Q: The starting design is an 81-residue minibinder against a Knr4/Smi1-like domain-containing protein from Colletotrichum.

Target: MSGYDRDVVVNCLKRHYDLLVRMGYMEPEAVELPPAGGWSDAELRVDALRAMGRSEVVIDLLRHIPYVHENEDADPVEIYTETFPLRYLRSGRWFGGNPGEDLATTPLLDLGFAPFDGPVPADMVSLTHADEGTWWLVDTKEGEFTGARCIYPYGTDFDKNEDEVPHDQQWRAVDPVPIQAYFDKIYAQVGNLEVVPAPRSGKWEARVVEEYTEEGQFGWPDAFRREEFRQAVERTRGAAIEAGLGNDGDDEDEEMAG

Starting binder: MEITLLNVREEEMIRRGNPVRILYILFEAGGEIYLLVLVFIQFDETEMGVNIFLFKKDEDGEFDPIQQSYELIKFDPDRLR

Predicted structure:
Amino acid sequence: MSGYDRDVVVNCLKRHYDLLVRMGYMEPEAVELPPAGGWSDAELRVDALRAMGRSEVVIDLLRHIPYVHENEDADPVEIYTETFPLRYLRSGRWFGGNPGEDLATTPLLDLGFAPFDGPVPADMVSLTHADEGTWWLVDTKEGEFTGARCIYPYGTDFDKNEDEVPHDQQWRAVDPVPIQAYFDKIYAQVGNLEVVPAPRSGKWEARVVEEYTEEGQFGWPDAFRREEFRQAVERTRGAAIEAGLGNDGDDEDEEMAG
Amino acid sequence: MEITLLNVREEEMIRRGNPVRILYILFEAGGEIYLLVLVFIQFDETEMGVNIFLFKKDEDGEFDPIQQSYELIKFDPDRLR
Repeated sequence: MSGYDRDVVVNCLKRHYDLLVRMGYMEPEAVELPPAGGWSDAELRVDALRAMGRSEVVIDLLRHIPYVHENEDADPVEIYTETFPLRYLRSGRWFGGNPGEDLATTPLLDLGFAPFDGPVPADMVSLTHADEGTWWLVDTKEGEFTGARCIYPYGTDFDKNEDEVPHDQQWRAVDPVPIQAYFDKIYAQVGNLEVVPAPRSGKWEARVVEEYTEEGQFGWPDAFRREEFRQAVERTRGAAIEAGLGNDGDDEDEEMAG
Repeated sequence: MEITLLNVREEEMIRRGNPVRILYILFEAGGEIYLLVLVFIQFDETEMGVNIFLFKKDEDGEFDPIQQSYELIKFDPDRLR
């Protein structure tokens, strides 16, 4: 029962990351697949997860999912609108903050209780972190619902008035969605260019969409010329940086944003 | 056991419309370095959540969580003395 639910999450994440790789957004090497038998206790930081009150079912899930490699010198990798993958492996940044030097970048606090403004239920875990994006709160409860594992896409849309749920369980303001259905939805949204995962710049996102479609003519999705696309996007990005556009310290463009 | 305070920092923010205060307490005890983090979340005039984390610095310099607890505090500001 629980094993087949794990495979749903694992397979959905693999498919989603494969899509991002096929789209030229990520390199194949950015996807870290677990070894046979899953991530080891040394790699997964199982003792830390238990100290944070994660159930053995959650730990088993985290042992078998793929992760996205973090490059400290590069922009964070978005996997959905303003939504970033969490890395529970030993080298993940969510445990690495130094509060004596830089409080604003303490992801430990985001992983531990945000968006949960209260205790994180033992059988729940977030696969993402987001400031203005979507927290993918997977509920792994073993229960009477065979195959009815749920995900709470907590973030921007609420199905209930927040005053109608306990203050310290704000995720209950979002109706849970079956895991497969949620991942099928976001897979379609990304593949159809309804959502384009792009670093923090609306101008850059628009340019990427143009390269997929009429302006770049690289044939997404049926005849996609991935390597030509990547080279074109990198040239466009490089030219924008040299001209002082985009990400070089005025990402929102002062003339438009004010 | 002797406890030596190394640093204290505060941070304030708004999280999902709620005022949040975060207190970081870095200290040494028994030759080990610890970080105590208290997160005060003011839900409204009558309820405050307090999330408490204790971390221990490992051999690589990373802070690993060793304990977490949470308390919901309910009070009536008009009746405090």

How does the binder sit?

A: It lays a sheet of strands across target loops and short helical stretches. Binder Tyr24, Phe53, Phe55, Phe63 and Pro65 cover a largely nonpolar surface that includes target Met52, Phe95, Pro99, Leu103, Leu108 and Phe113. Binder Asp64 forms a salt bridge with target Arg45, and binder Tyr70 hydrogen-bonds to target Asp168. All structures and effects on binding here are a prediction model's estimates, plausible but unmeasured.

Q: What does Phe55→Tyr do in the first trial?

A: Phe55, on strand 4, rests against target Leu108. Predicted affinity is far lower with tyrosine. The binder can no longer be placed reliably, so there are no new contacts to read, but the added hydroxyl may be costly to bury among nonpolar groups. The starting design remains the baseline, the design each trial builds on and is compared with.

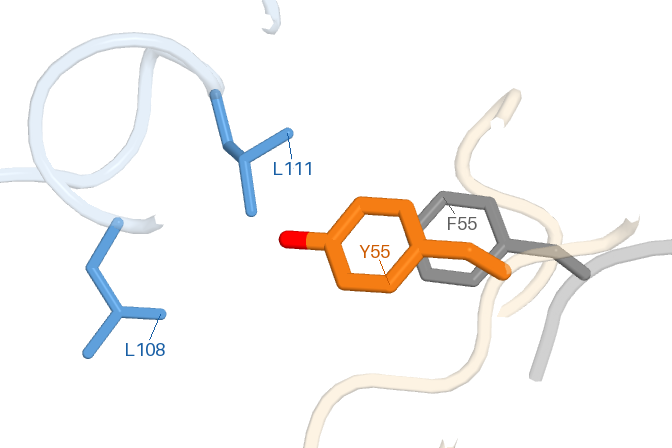
Phe55→Tyr beside target Leu108 and Leu111, with the old side chain gray, the new one orange and target residues blue. Only one of the repeated predictions is pictured each time, with dashes for its possible hydrogen bonds; the text goes by what most predictions agree on, which may be fewer bonds.

Q: What about Ile14→Glu, on strand 1?

A: Ile14 has no lasting contact with the target, and the substitution is predicted to be harmless. Glutamate finds no partner either. Binder Asn51 and Gln68 gain hydrogen bonds to the target backbone, among other small adjustments, without net benefit. Neutral substitutions like this are not kept.

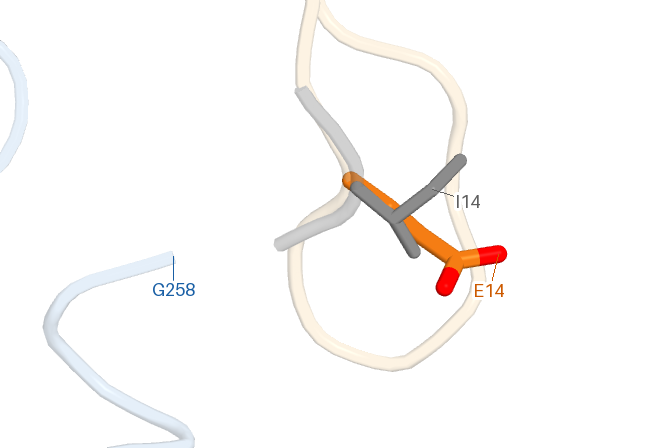
Ile14→Glu with target Gly258, the old binder laid onto the new pose.

Q: How does Pro65→Val fare?

A: Pro65, on strand 5, touches target Ala48, Met52 and Phe95. The variant is expected to be a weaker binder and is set aside. Valine keeps the first two partners but misses Phe95, and binder Tyr70 loses its hydrogen bond to target Asp168. In this setting, a local change seems to loosen a distant part of the interface.

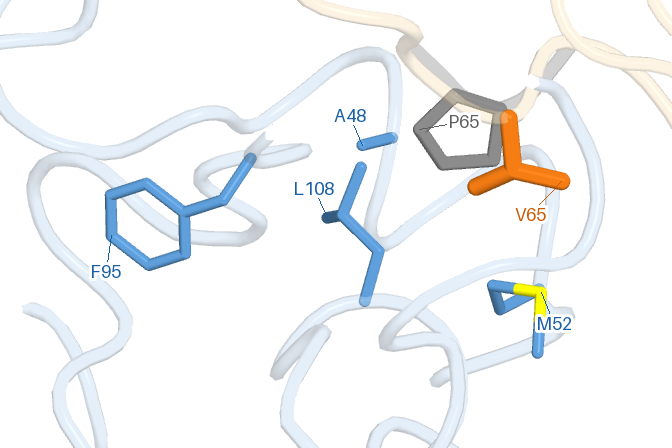
Pro65→Val with target Ala48, Met52, Phe95 and Leu108.

Q: And Asp64→Glu/Gln68→Phe, on the same strand?

A: Asp64 pairs with target Arg45, while Gln68 only grazes target Ala51 and Met52. The pair is computed to be strongly unfavorable and is dropped. No dependable binding arrangement emerges. The longer acid might upset the salt bridge, but this trial cannot separate the two substitutions.

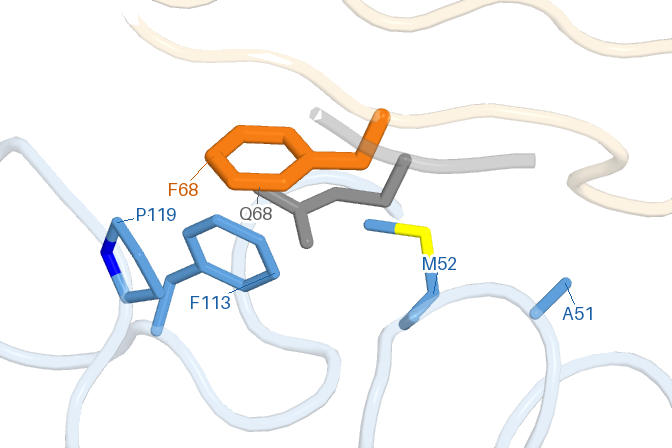
Gln68→Phe with target Ala51, Met52, Phe113 and Pro119.

Q: What happens with Glu11→Ser?

A: Glu11, on strand 1, has no regular partner on the target. Predicted affinity is about the same, so the baseline stands. Serine makes no lasting contact either, which probably explains the indifference, although binder Tyr24 gains a hydrogen bond to the backbone of target Leu103.

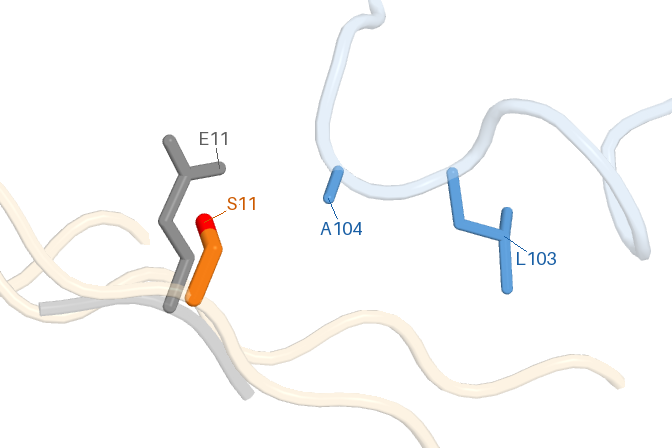
Glu11→Ser with target Leu103 and Ala104.

Q: What does Arg15→Tyr/Leu35→Val do?

A: Arg15, on strand 1, lies against target Phe113, and Leu35, on strand 3, against target Pro99. The combination is predicted to be very harmful and is discarded. Its placement on the target is uncertain. A rigid ring may not fit where flexible arginine does, or valine may be too short to replace leucine.

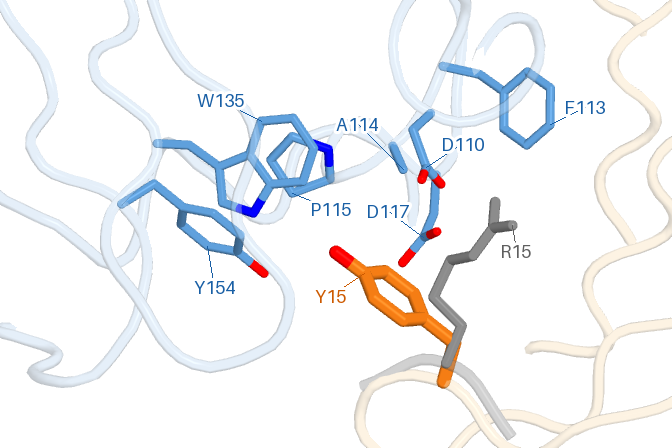
Arg15→Tyr, laid onto the earlier design's pose, with target residues including Asp110, Phe113, Pro115 and Trp135.

Q: How about Phe63→Leu?

A: Phe63, on strand 5, sits against target Pro99. With leucine, the design is expected to be a much weaker binder, so phenylalanine stays. The model finds no convincing complex. Aromatic rings often stack well on proline, and leucine may lack the flat face needed here.

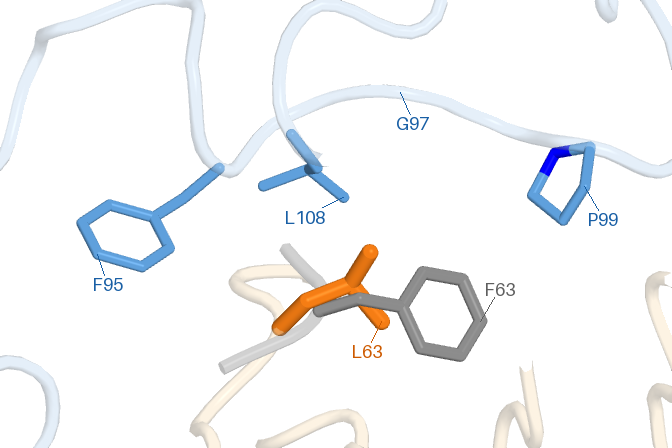
Phe63→Leu, laid onto the earlier design's pose, with target Phe95, Gly97, Pro99 and Leu108.

Q: What comes of Met13→Ala/Lys74→Glu?

A: Neither Met13, on strand 1, nor Lys74, on strand 5, consistently touches the target. Predicted affinity is lower, and the pair is left behind. The new residues also stay clear of the target, yet the binder shifts. Direct contacts do not explain the loss.

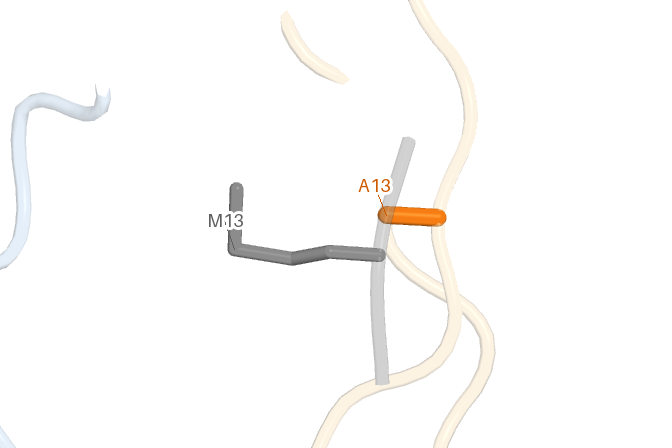
Met13→Ala, with no target residue close enough to draw.

Q: What about Tyr24→Phe, on strand 2?

A: Tyr24 meets target Leu103, Thr106 and Leu109. Removing its hydroxyl is computed to be neutral, leaving the baseline as it is. Phenylalanine retains only Leu103, which suggests that the other contacts contribute little.

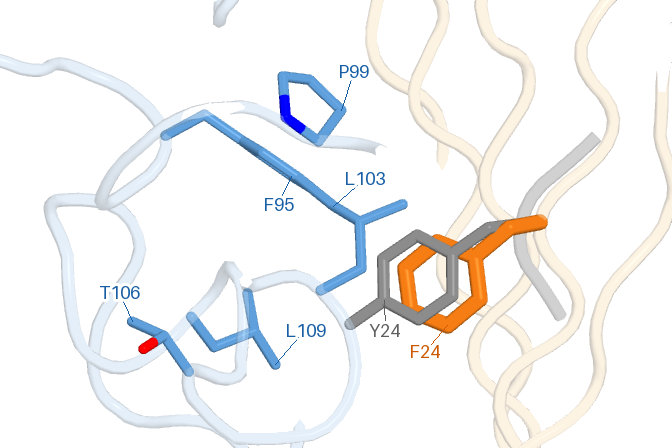
Tyr24→Phe with target Phe95, Pro99, Leu103, Thr106 and Leu109.

Q: And Tyr24→Val?

A: This removes the whole ring that lies against target Leu103, Thr106 and Leu109. It too is predicted to be harmless, and is not adopted. Valine holds no lasting target contact, so a position can apparently look well packed while adding little to predicted affinity.

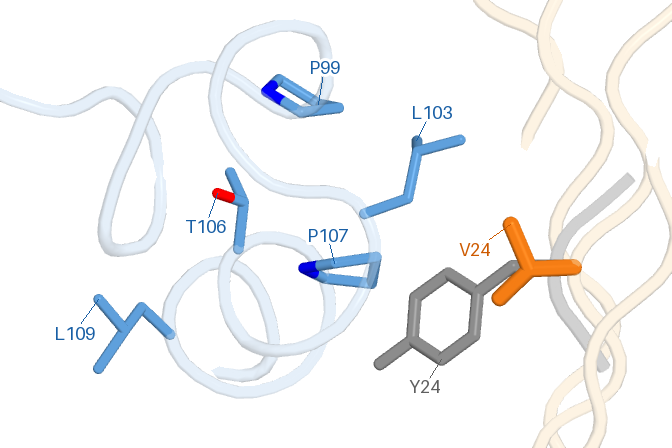
Tyr24→Val with target Pro99, Leu103, Thr106, Pro107 and Leu109.

Q: How does Phe63→Met turn out?

A: It replaces the ring resting on target Pro99 with a flexible chain. Predicted affinity is far lower, and the baseline is retained. Again the binder has no trustworthy position. Since leucine and methionine are both nonpolar, the likely requirement is the ring's shape and area as well as its hydrophobicity.

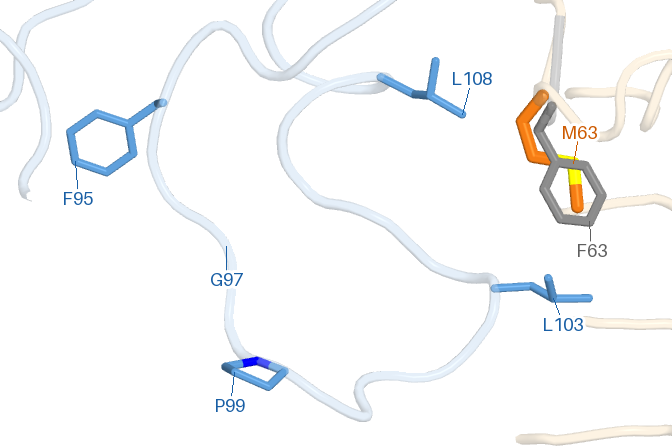
Phe63→Met with target Phe95, Gly97, Pro99, Leu103 and Leu108.

Q: What does Tyr24→His/Ile66→Val do?

A: Tyr24 contacts target Leu103, Thr106 and Leu109, while Ile66, on strand 5, brushes target Ala51. Predicted affinity hardly moves, so neither is kept. Histidine only skims Leu103, and valine still brushes Ala51. Both positions seem peripheral.

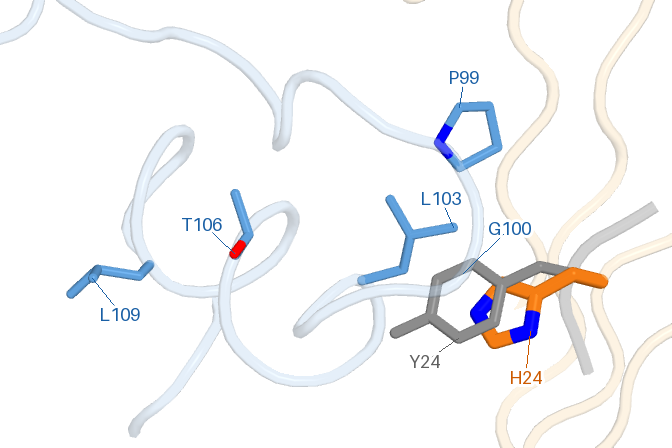
Tyr24→His with target Pro99, Gly100, Leu103, Thr106 and Leu109.

Q: And Glu10→Gln?

A: Glu10, on strand 1, makes no sustained contact with the target. The substitution is computed to be neutral, and the baseline holds. Glutamine is equally unengaged, so this charge probably matters little to the interface.

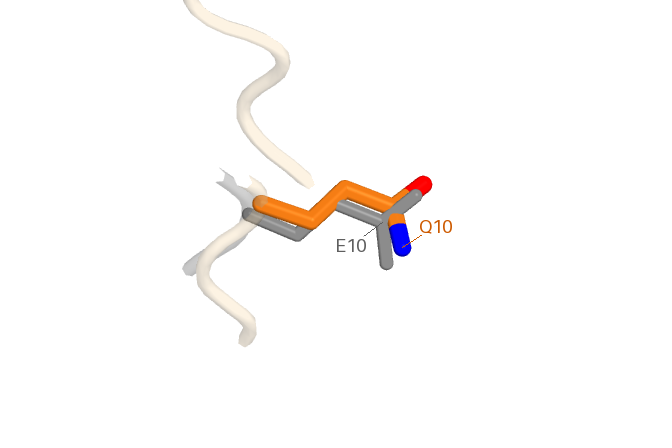
Glu10→Gln, with no target residue near enough to show.

Q: What happens with Glu11→Phe/Gln68→Tyr?

A: Glu11 lacks a target partner, and Gln68 just reaches target Ala51 and Met52. This variant is expected to be a stronger binder and becomes the baseline. Phe11 now lies on target Leu103, and Tyr68 fits against target Met52, Phe113 and Pro119. The binder also shifts, with its Phe53 reaching target Leu111.

Both rings plausibly cover nonpolar surface that the polar side chains leave open, though neither can be credited alone. Since position 68 accepts a ring here, the earlier Asp64→Glu/Gln68→Phe result may reflect the longer acid, the missing hydroxyl or the absence of Phe11.

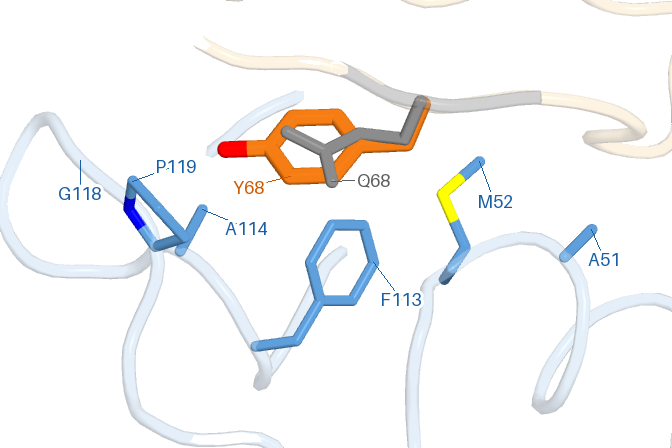
Gln68→Tyr with target Ala51, Met52, Phe113, Ala114, Gly118 and Pro119.

Q: What does Pro65→Val do on this baseline?

A: Pro65 now touches target Ala48, Met52 and Trp94. This time the substitution is predicted to be helpful, and it joins the baseline. Valine keeps Ala48 and Met52 and gives up Trp94, so added contacts do not explain the gain. Valine generally suits a strand better than proline, and the shifted binder may accommodate it without the losses at target Asp168 seen earlier.

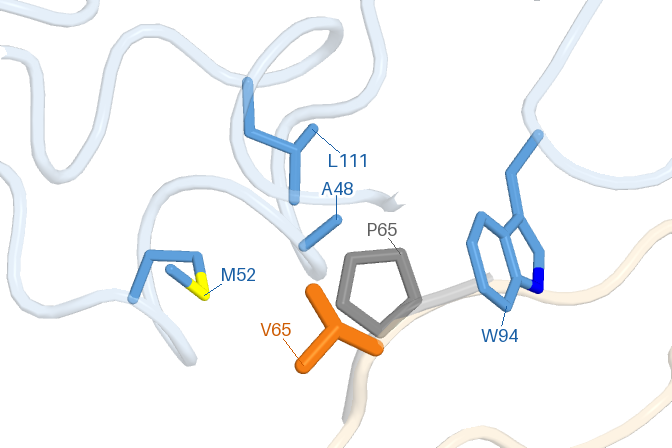
Pro65→Val with target Ala48, Met52, Trp94 and Leu111.

Q: How about Phe55→Leu?

A: In the current baseline, Phe55 leans on target Trp94. Predicted affinity is essentially unchanged, so phenylalanine stays. Leucine touches target Phe95 instead, while binder Val65 loses target Ala48. Together with the tyrosine result, this suggests that nonpolar character matters more here than a ring, although the two trials use different baselines.

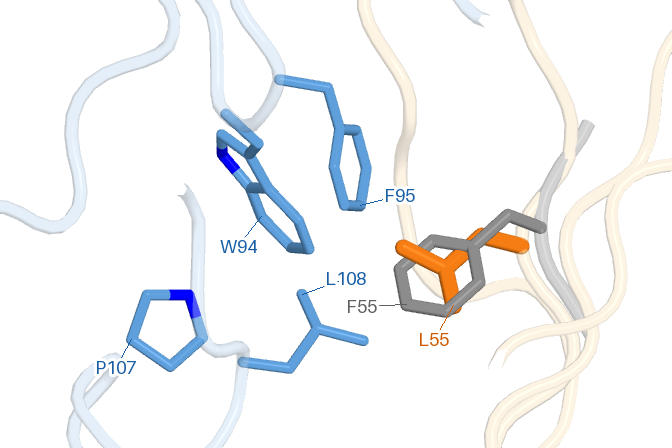
Phe55→Leu with target Trp94, Phe95, Pro107 and Leu108.

Q: What about Gln67→Arg?

A: Gln67, on strand 5, makes only glancing contact with target Ala51. The substitution is predicted to be harmless and is not carried forward. Arginine is just as marginal, probably leaving its charge little to do. Elsewhere, binder Arg16 trades target Phe116 for Tyr154, and binder Phe53 loses target Leu108.

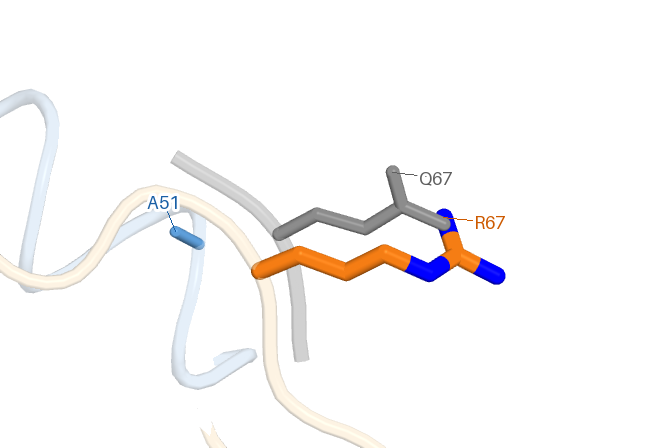
Gln67→Arg with target Ala51.

Q: Which design comes out best overall?

A: The one carrying Glu11→Phe/Pro65→Val/Gln68→Tyr. Its predicted affinity is far higher than the starting design's, and its interface is modelled with confidence.

Final binder: MEITLLNVREFEMIRRGNPVRILYILFEAGGEIYLLVLVFIQFDETEMGVNIFLFKKDEDGEFDVIQYSYELIKFDPDRLR

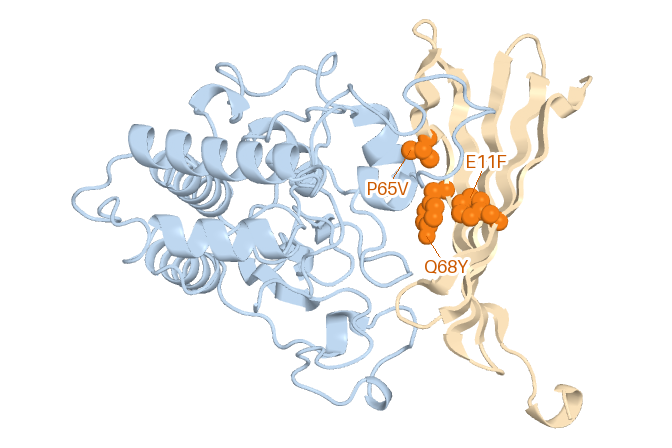
The whole final complex, with the target pale blue, the binder pale orange and side chains that differ from the start as orange spheres.

Q: What does this target want from a binder?

A: The predictions favor a sheet bearing large nonpolar side chains. They favor binder Phe63 on target Pro99 and, as a pair, binder Phe11 on target Leu103 and Ala104 with binder Tyr68 on target Met52, Phe113 and Pro119. Valine at binder position 65 is favored with that pair present, but not in the starting design. Position 55 then accepts phenylalanine or leucine.

Binder Phe53 also covers target Met52, Leu108 and Phe113, while binder Asp64 pairs with target Arg45 and binder Tyr70 with target Asp168, though no trial isolates their contributions. Binder positions 10, 14, 24, 66 and 67 tolerate the substitutions tried.

The predictions argue against leucine or methionine at 63 and, at least in the starting design, tyrosine at 55. They also disfavor Asp64→Glu/Gln68→Phe, Arg15→Tyr/Leu35→Val and Met13→Ala/Lys74→Glu, each as a pair.